Scientist: The target is the constitutive bacterial lysine decarboxylase 2, possibly a single domain of it: MIRQHQLPQLMLSAFDVLPEMKMTPHHAWQRQIKGEVETIELENLVGRISANMILPYPPGVPLLMPGEMITEESRAVLDFLLMLCSIGRHYPGFETDIHGAKRDEDGVYRVRVLKNDERLAR

The starting design is a 68-residue minibinder: GESYVEFIKELAKNFDDEEIKEEFVELAMQVVYLLGDDDVDPEEMKAYLKLFYKNFKRRAKQFKKLDR

Co-folded model of the target and the binder:
């Protein structure tokens, strides 16, 4: 199944919204150098604070900054990223580089996020 | 590789908050680093940095609201 018909619509929607900034990129970097990060599947990103900049190429413009969280109001960002992943699975020659995410051997894209505060208190 | 430090610093002059300026510069350097794997030529990279600048400006309002 080809989902390219939806790509322009998803791209416009993704860049029309802003994720919620939960902390500065510098604070996110401080958390990351302390090892306060974990890797999750990209599809589970809503409600988690990204540790990394997420930059798909094309179009070469960051969708998510370190310290930002996708909410239901900015879900279009995740929808666009998932569409790019779907294209890469169905059309290996048309893979989009998603800097900040890694496609593992199981074909699942994973990203680094900050650990929840409760886990850090333990 | 092409150094984009001076170009990025010129864009950064449009921010009057020093913390926001420093964050912009650091993130802009990350954009250069990440796109370096995609064989992006210098004029194309400058275009991406201008787009990033515009994109980052939209976030400046949230930046100011953070308890920093």
């Amino acid at each position: 199944m080809i989902r390219q018909h939806q790509l322009p619509q998803l791209m416009l929607s993704a860049f029309d919204v802003l994720p919620e900034m939960k902390m500065t990129p510098h604070h996110a970097w401080q958390r990351q150098i302390k090892g306060e990060v974990e890797t999750i599947e990209l599809e589970n990103l809503v409600g988690r604070i990204s540790a990394n900049m997420i930059l798909p190429y094309p179009p070469g413009v960051p969708l998510l900054m370190p310290g930002e969280m996708i909410t239901e109001e900015s879900r279009a960002v995740l929808d666009f990223l998932l569409m790019l992943c779907s294209i890469g699975r169905h059309y290996p020659g048309f893979e989009t580089d998603i800097h900040g995410a890694k496609r593992d051997e199981d074909g699942v894209y994973r990203v680094r996020v900050l650990k929840n505060d409760e886990r850090l208190a333990r | 590789g092409e150094s984009y430090v001076e170009f990025i610093k010129e864009l950064a002059k449009n921010f009057d908050d020093e913390e926001i300026k420093e964050e912009f510069v650091e993130l802009a350097m990350q954009v250069v680093y990440l796109l370096g794997d995609d064989d992006v030529d210098p004029e194309e990279m400058k275009a991406y940095l201008k787009l990033f600048y515009k994109n980052f400006k939209r976030r400046a309002k949230q930046f100011k609201k953070l308890d920093r």

How does it sit?

Colleague: Its second helix runs from target Pro25 and His26 across Met53 and Leu55 toward Tyr57. Its third helix and tail cover target Val61, Met65 and the stretch from Leu18 to Thr24. These structures and all effects on binding are computed, so they are plausible estimates rather than measurements.

Scientist: That design is our first template, the best so far. What about Glu23Asp?

Colleague: Binder Glu23 rests against target Pro25 and His26, hydrogen bonding to the His26 backbone. Predicted affinity increases, and this candidate becomes the template. Aspartate keeps those contacts, perhaps holding the bond with less flexibility to lose.

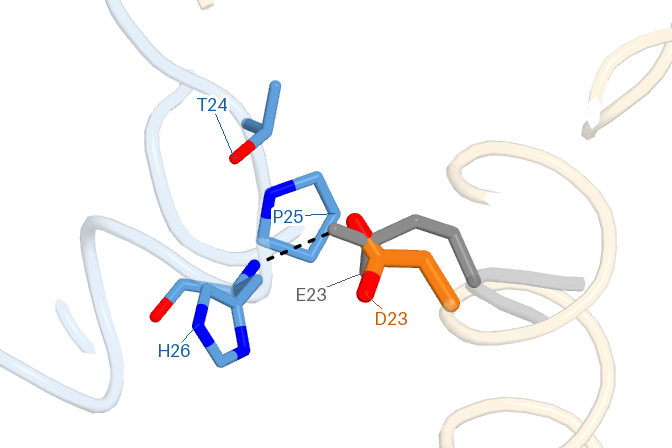
Glu23Asp beside target Thr24, Pro25 and His26, with the old side chain gray, the new one orange and target residues blue. The close-ups each come from a single predicted structure, whose polar contacts are dashed; the description keeps to bonds found in a majority of the models.

Scientist: With Asp23 carried forward, what does Val31Met + Leu66Thr do?

Colleague: Val31, in the second helix, touches target Met53 and Leu55; Leu66, in the tail, touches target Met21, Met23 and Thr24. This is expected to be a weaker binder. Methionine trades target Leu55 for Pro62, and threonine reaches only Met21. Reduced tail packing may be responsible, but neither change is isolated.

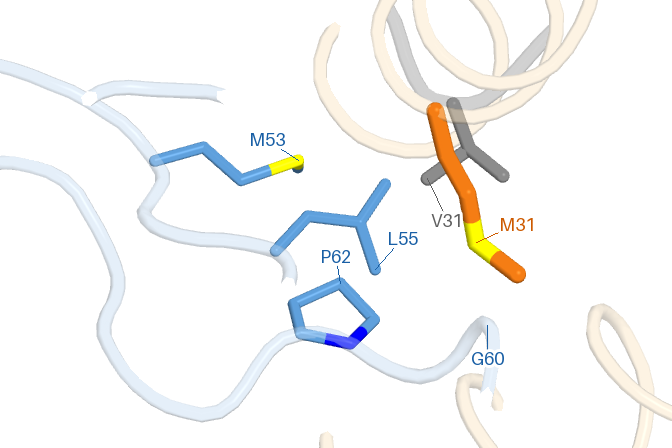
Val31Met with target Met53, Leu55, Gly60 and Pro62.

Scientist: And Val31Ile + Phe63Ile?

Colleague: Val31 has the same partners, while Phe63, in the third helix, covers target Met21, Thr24 and Pro25. Predicted affinity is about unchanged, so the template stays. Ile31 adds target Pro62, while Ile63 keeps only Met21, suggesting the aromatic ring is dispensable in this pairing.

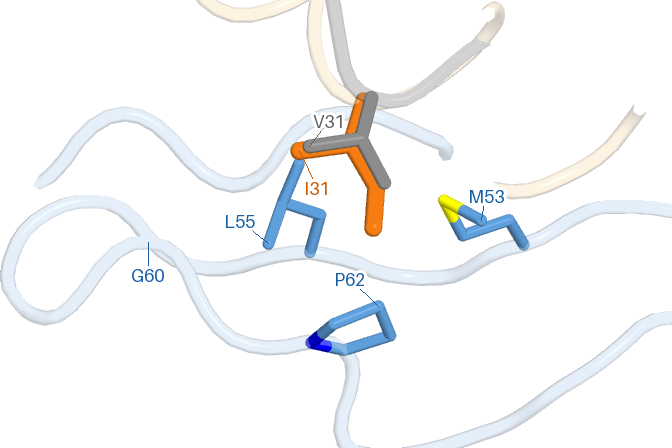
Val31Ile with target Met53, Leu55, Gly60 and Pro62.

Scientist: What about Leu66Glu, replacing the leucine against target Met21, Met23 and Thr24?

Colleague: Predicted affinity decreases sharply. Glutamate finds no lasting partner, and binder Gln62 loses its bonds to the target backbone. A charged group probably suits this methionine-rich patch poorly.

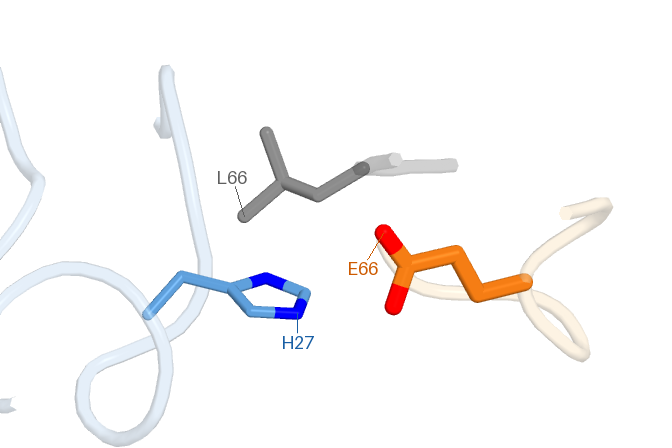
Leu66Glu with target His27, the old binder overlaid on the new pose.

Scientist: How does Asp23Asn + Leu35Asp fare?

Colleague: Asp23 meets target Pro25 and His26; Leu35, farther along that helix, meets target Leu55 and Tyr57. Expected binding is similar. Asparagine preserves the His26 backbone bond, which apparently needs no charge. Asp35 only grazes target Tyr57, while binder Asp38 no longer sits near target Asp97, so eased repulsion might offset lost packing.

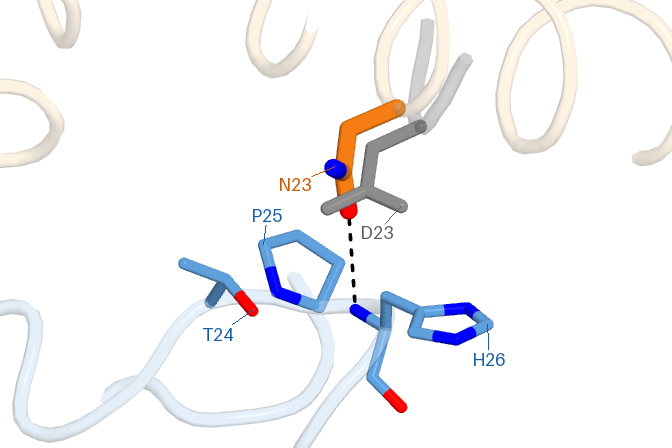
Asp23Asn with target Thr24, Pro25 and His26.

Scientist: And Asp38Lys + Phe63Met?

Colleague: Asp38, in a binder loop, touches target Tyr57 and bonds to His99, close to the like-charged Asp97. Phe63 covers target Met21, Thr24 and Pro25. Predicted affinity holds about level. Lysine exchanges the His99 bond for a salt bridge to Asp97, and methionine retains phenylalanine's partners. Gains and losses may cancel.

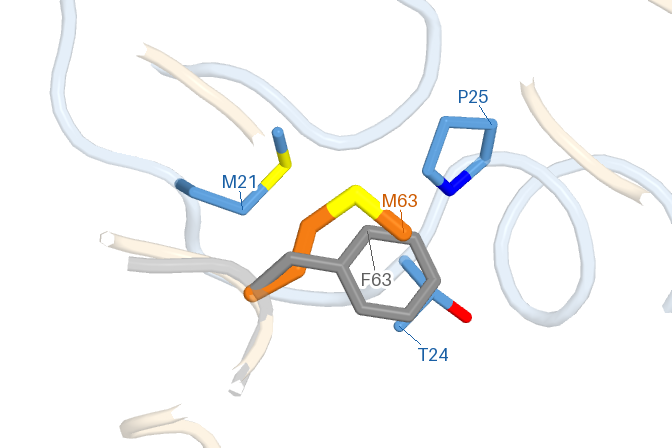
Phe63Met with target Met21, Thr24 and Pro25.

Scientist: What does Asp67Asn do?

Colleague: This tail aspartate only brushes target His27. The candidate is expected to be a much weaker binder. Asparagine grazes target Thr24, binder Arg68 leaves that residue, and binder Leu35 leaves target Leu55. These shifts hardly explain so large an effect; the charge might help position the tail.

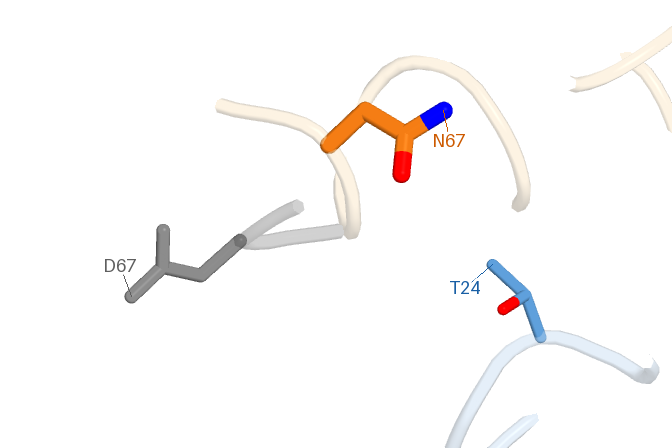
Asp67Asn with target Thr24, the old binder overlaid on the new pose.

Scientist: What about Arg59Tyr, in the third helix?

Colleague: Arg59 lies against target Leu18, Met21 and Met65, bonds to the Leu63 backbone and forms a salt bridge with Glu68. Predicted affinity decreases greatly. Tyrosine keeps the packing but loses both polar links, suggesting that filling this site is not enough.

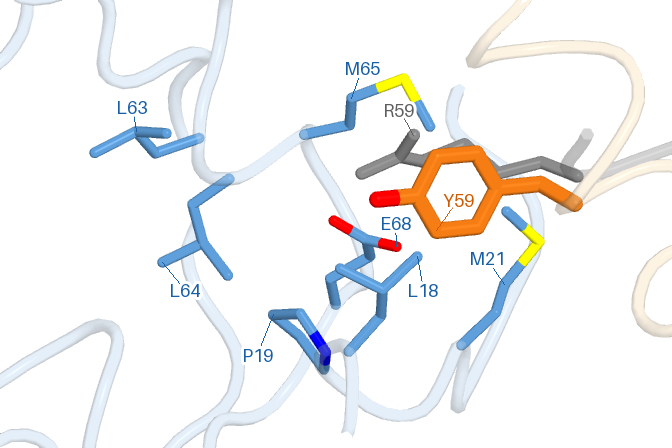
Arg59Tyr with target Leu18, Met21, Leu63, Met65 and Glu68.

Scientist: And Phe56Leu, a turn earlier?

Colleague: Phe56 makes only glancing contact with target Met65. A much weaker binder is expected. Leucine has no steady target contact, and binder Arg58 loses its bond to the target Phe15 backbone. The ring may brace the binder's own fold, since its direct contact explains little.

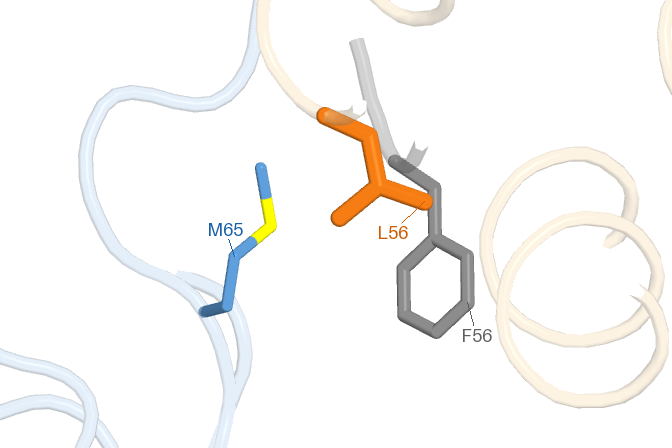
Phe56Leu with target Met65.

Scientist: How about Leu66Phe, at the tail's contact with target Met21, Met23 and Thr24?

Colleague: Predicted affinity decreases. The ring keeps those partners and adds target Lys22, but binder Arg59 loses target Met21, and binder Arg68 loses target Thr24. The extra bulk may disturb its neighbours.

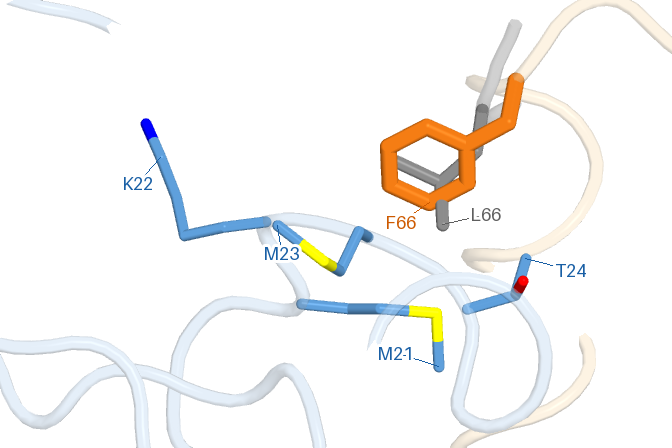
Leu66Phe with target Met21, Lys22, Met23 and Thr24.

Scientist: And Leu34Val?

Colleague: In the template, this second-helix leucine leans on target His99. Predicted affinity scarcely moves. Valine also reaches His99, so a smaller hydrophobic side chain seems sufficient.

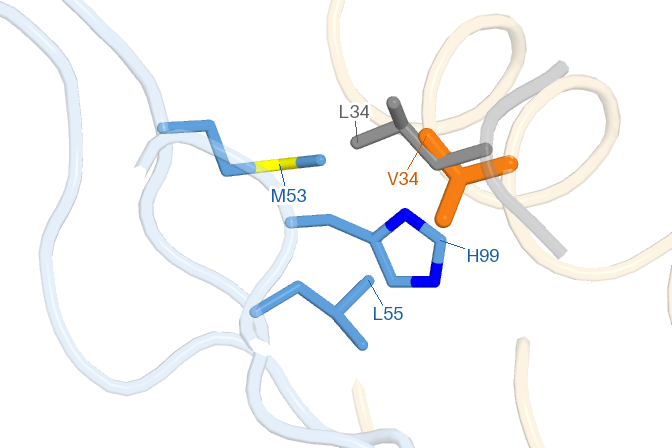
Leu34Val with target Met53, Leu55 and His99.

Scientist: What happens with Asn55Asp + Gln62Arg, both in the third helix?

Colleague: Asn55 touches target Val61, while Gln62 bonds to the backbone of target Pro19 and Met21. This candidate is expected to bind more weakly. Aspartate merely skims target Leu18, Pro62 and Met65. Arginine moves the backbone bonds to target Leu18 and Pro19, and binder Arg59 loses target Met21. Either change could be responsible.

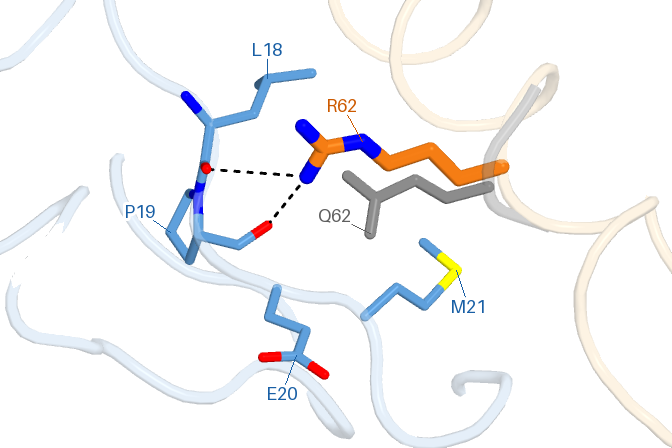
Gln62Arg with target Leu18, Pro19, Glu20 and Met21.

Scientist: And Leu35Asn, where leucine meets target Leu55 and Tyr57?

Colleague: Expected affinity stays about the same. Asparagine bonds to the target Gly60 backbone instead, perhaps compensating for lost packing. Binder Asp38 also gives up target Tyr57 and His99, along with its unfavorable approach to Asp97.

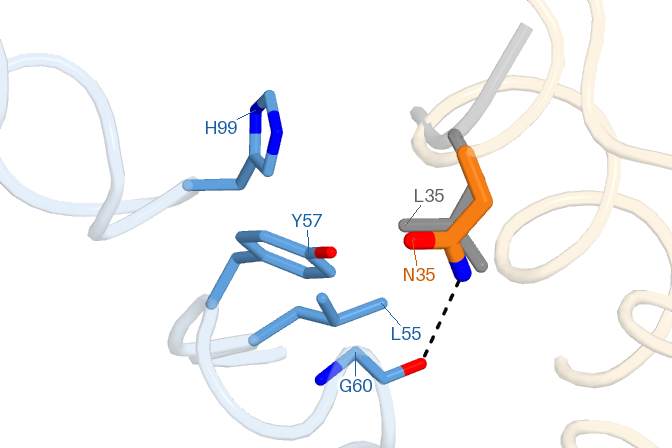
Leu35Asn with target Leu55, Tyr57, Gly60 and His99.

Scientist: What about Val31Ile alone, against target Met53 and Leu55?

Colleague: It is predicted to bind about as well as the template. Isoleucine adds target Pro62 without evident benefit, which suggests that Phe63Ile was also roughly neutral in the earlier pair.

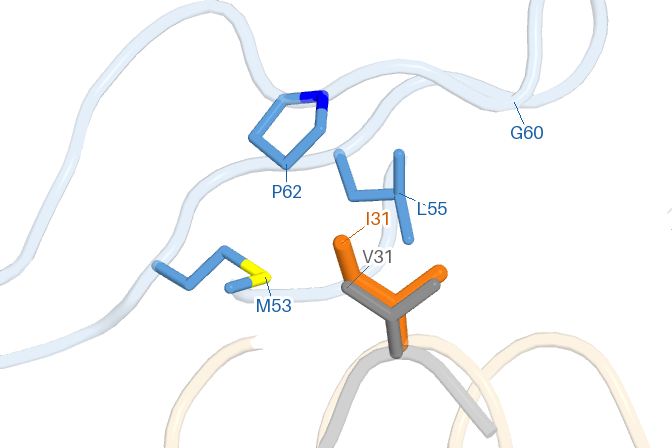
Val31Ile with target Met53, Leu55, Gly60 and Pro62.

Scientist: And Arg59Pro, replacing the arginine linked to target Leu63 and Glu68?

Colleague: There is a large decrease in predicted affinity. Proline makes neither link and hardly reaches target Met21, Met65 or Glu68. It may also distort the helix, as binder Arg58 and Gln62 each lose a bond to the target backbone.

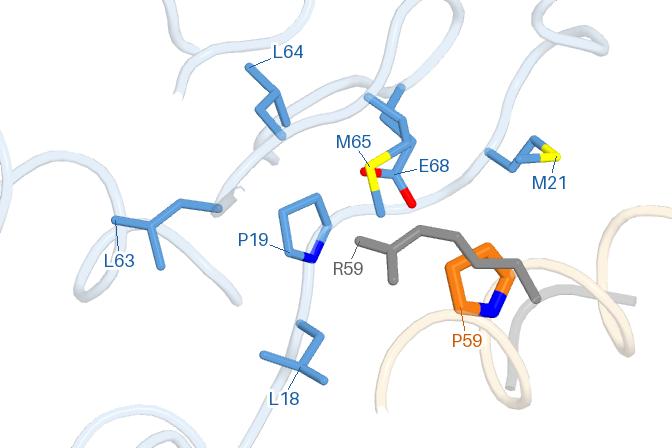
Arg59Pro with target Leu18, Met21, Leu63, Met65 and Glu68.

Scientist: What about Arg59Met + Arg68Tyr?

Colleague: This replaces the same arginine and the terminal one, which touches target Thr24. The result is expected to be a far weaker binder. Met59 retains only target Met21 and Met65, while Tyr68 meets target Met23 and His27. Losing Arg59's polar links fits all three replacements there, though the tail change may contribute.

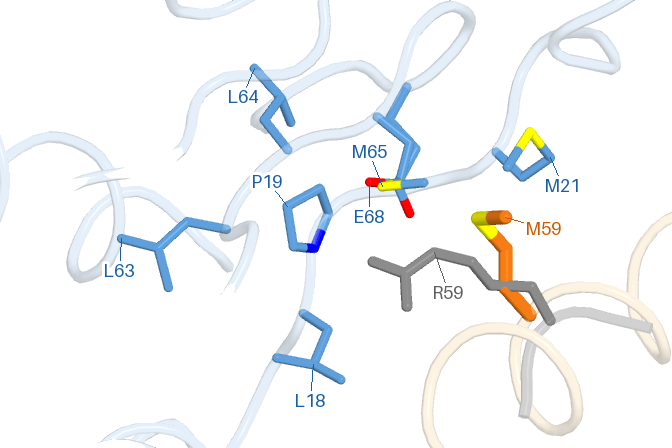
Arg59Met with target Leu18, Met21, Leu63, Met65 and Glu68.

Scientist: And Gln62Asn, shortening the side chain bonded to target Pro19 and Met21?

Colleague: Predicted affinity decreases. Asparagine still touches Met21 but makes neither backbone bond. Together with the arginine candidate, this suggests glutamine places its polar group at a suitable distance.

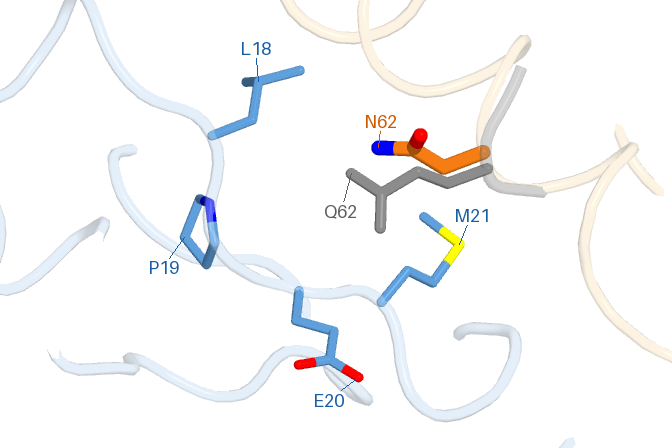
Gln62Asn with target Leu18, Pro19, Glu20 and Met21.

Scientist: How does Val31Met + Asp38Lys fare?

Colleague: Val31 touches target Met53 and Leu55; Asp38 meets target Tyr57 and His99, near Asp97. Predicted affinity increases, making this the template. Met31 shifts onto target Pro62, and Lys38 keeps Tyr57 while forming salt bridges with target Glu95 and Asp97. Turning repulsion into attraction plausibly helps, but each change appeared earlier in a pair that brought no gain, so neither earns the credit alone.

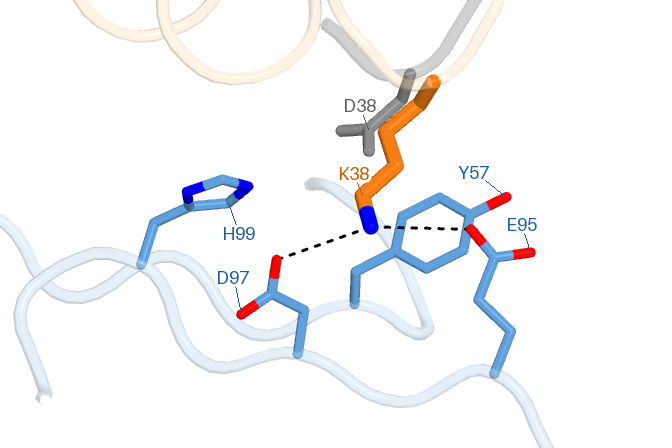
Asp38Lys with target Tyr57, Glu95, Asp97 and His99.

Scientist: Which design is best overall?

Colleague: The one carrying Glu23Asp + Val31Met + Asp38Lys. It has a confidently modelled interface and is expected to be a stronger binder than the start: GESYVEFIKELAKNFDDEEIKEDFVELAMQMVYLLGDKDVDPEEMKAYLKLFYKNFKRRAKQFKKLDR

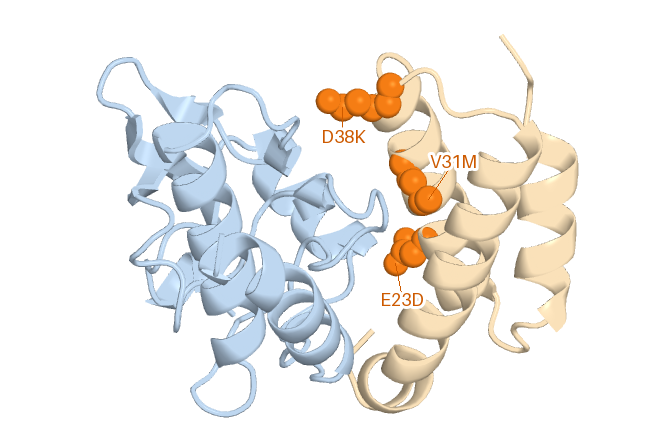
The final complex, with the target pale blue, the binder pale orange and side chains differing from the start as orange spheres.

Scientist: So what does this target want from a binder?

Colleague: The predictions favor an interface anchored by the third helix and tail. That means arginine at binder position 59 for target Glu68 and the Leu63 backbone, glutamine at 62 for the target Pro19 and Met21 backbone, and leucine at 66 against target Met21 and Met23. They also favor keeping binder Phe56 and Asp67, despite their sparse contacts.

Elsewhere, they prefer aspartate at 23 beside target His26, and methionine at 31 combined with lysine at 38, the latter facing target Glu95 and Asp97. Binder positions 34, 35 and 63 appear more tolerant. The changes to avoid, by these predictions, are losing the polar links at 59, shortening 62, and putting an acidic or bulky aromatic side chain at 66.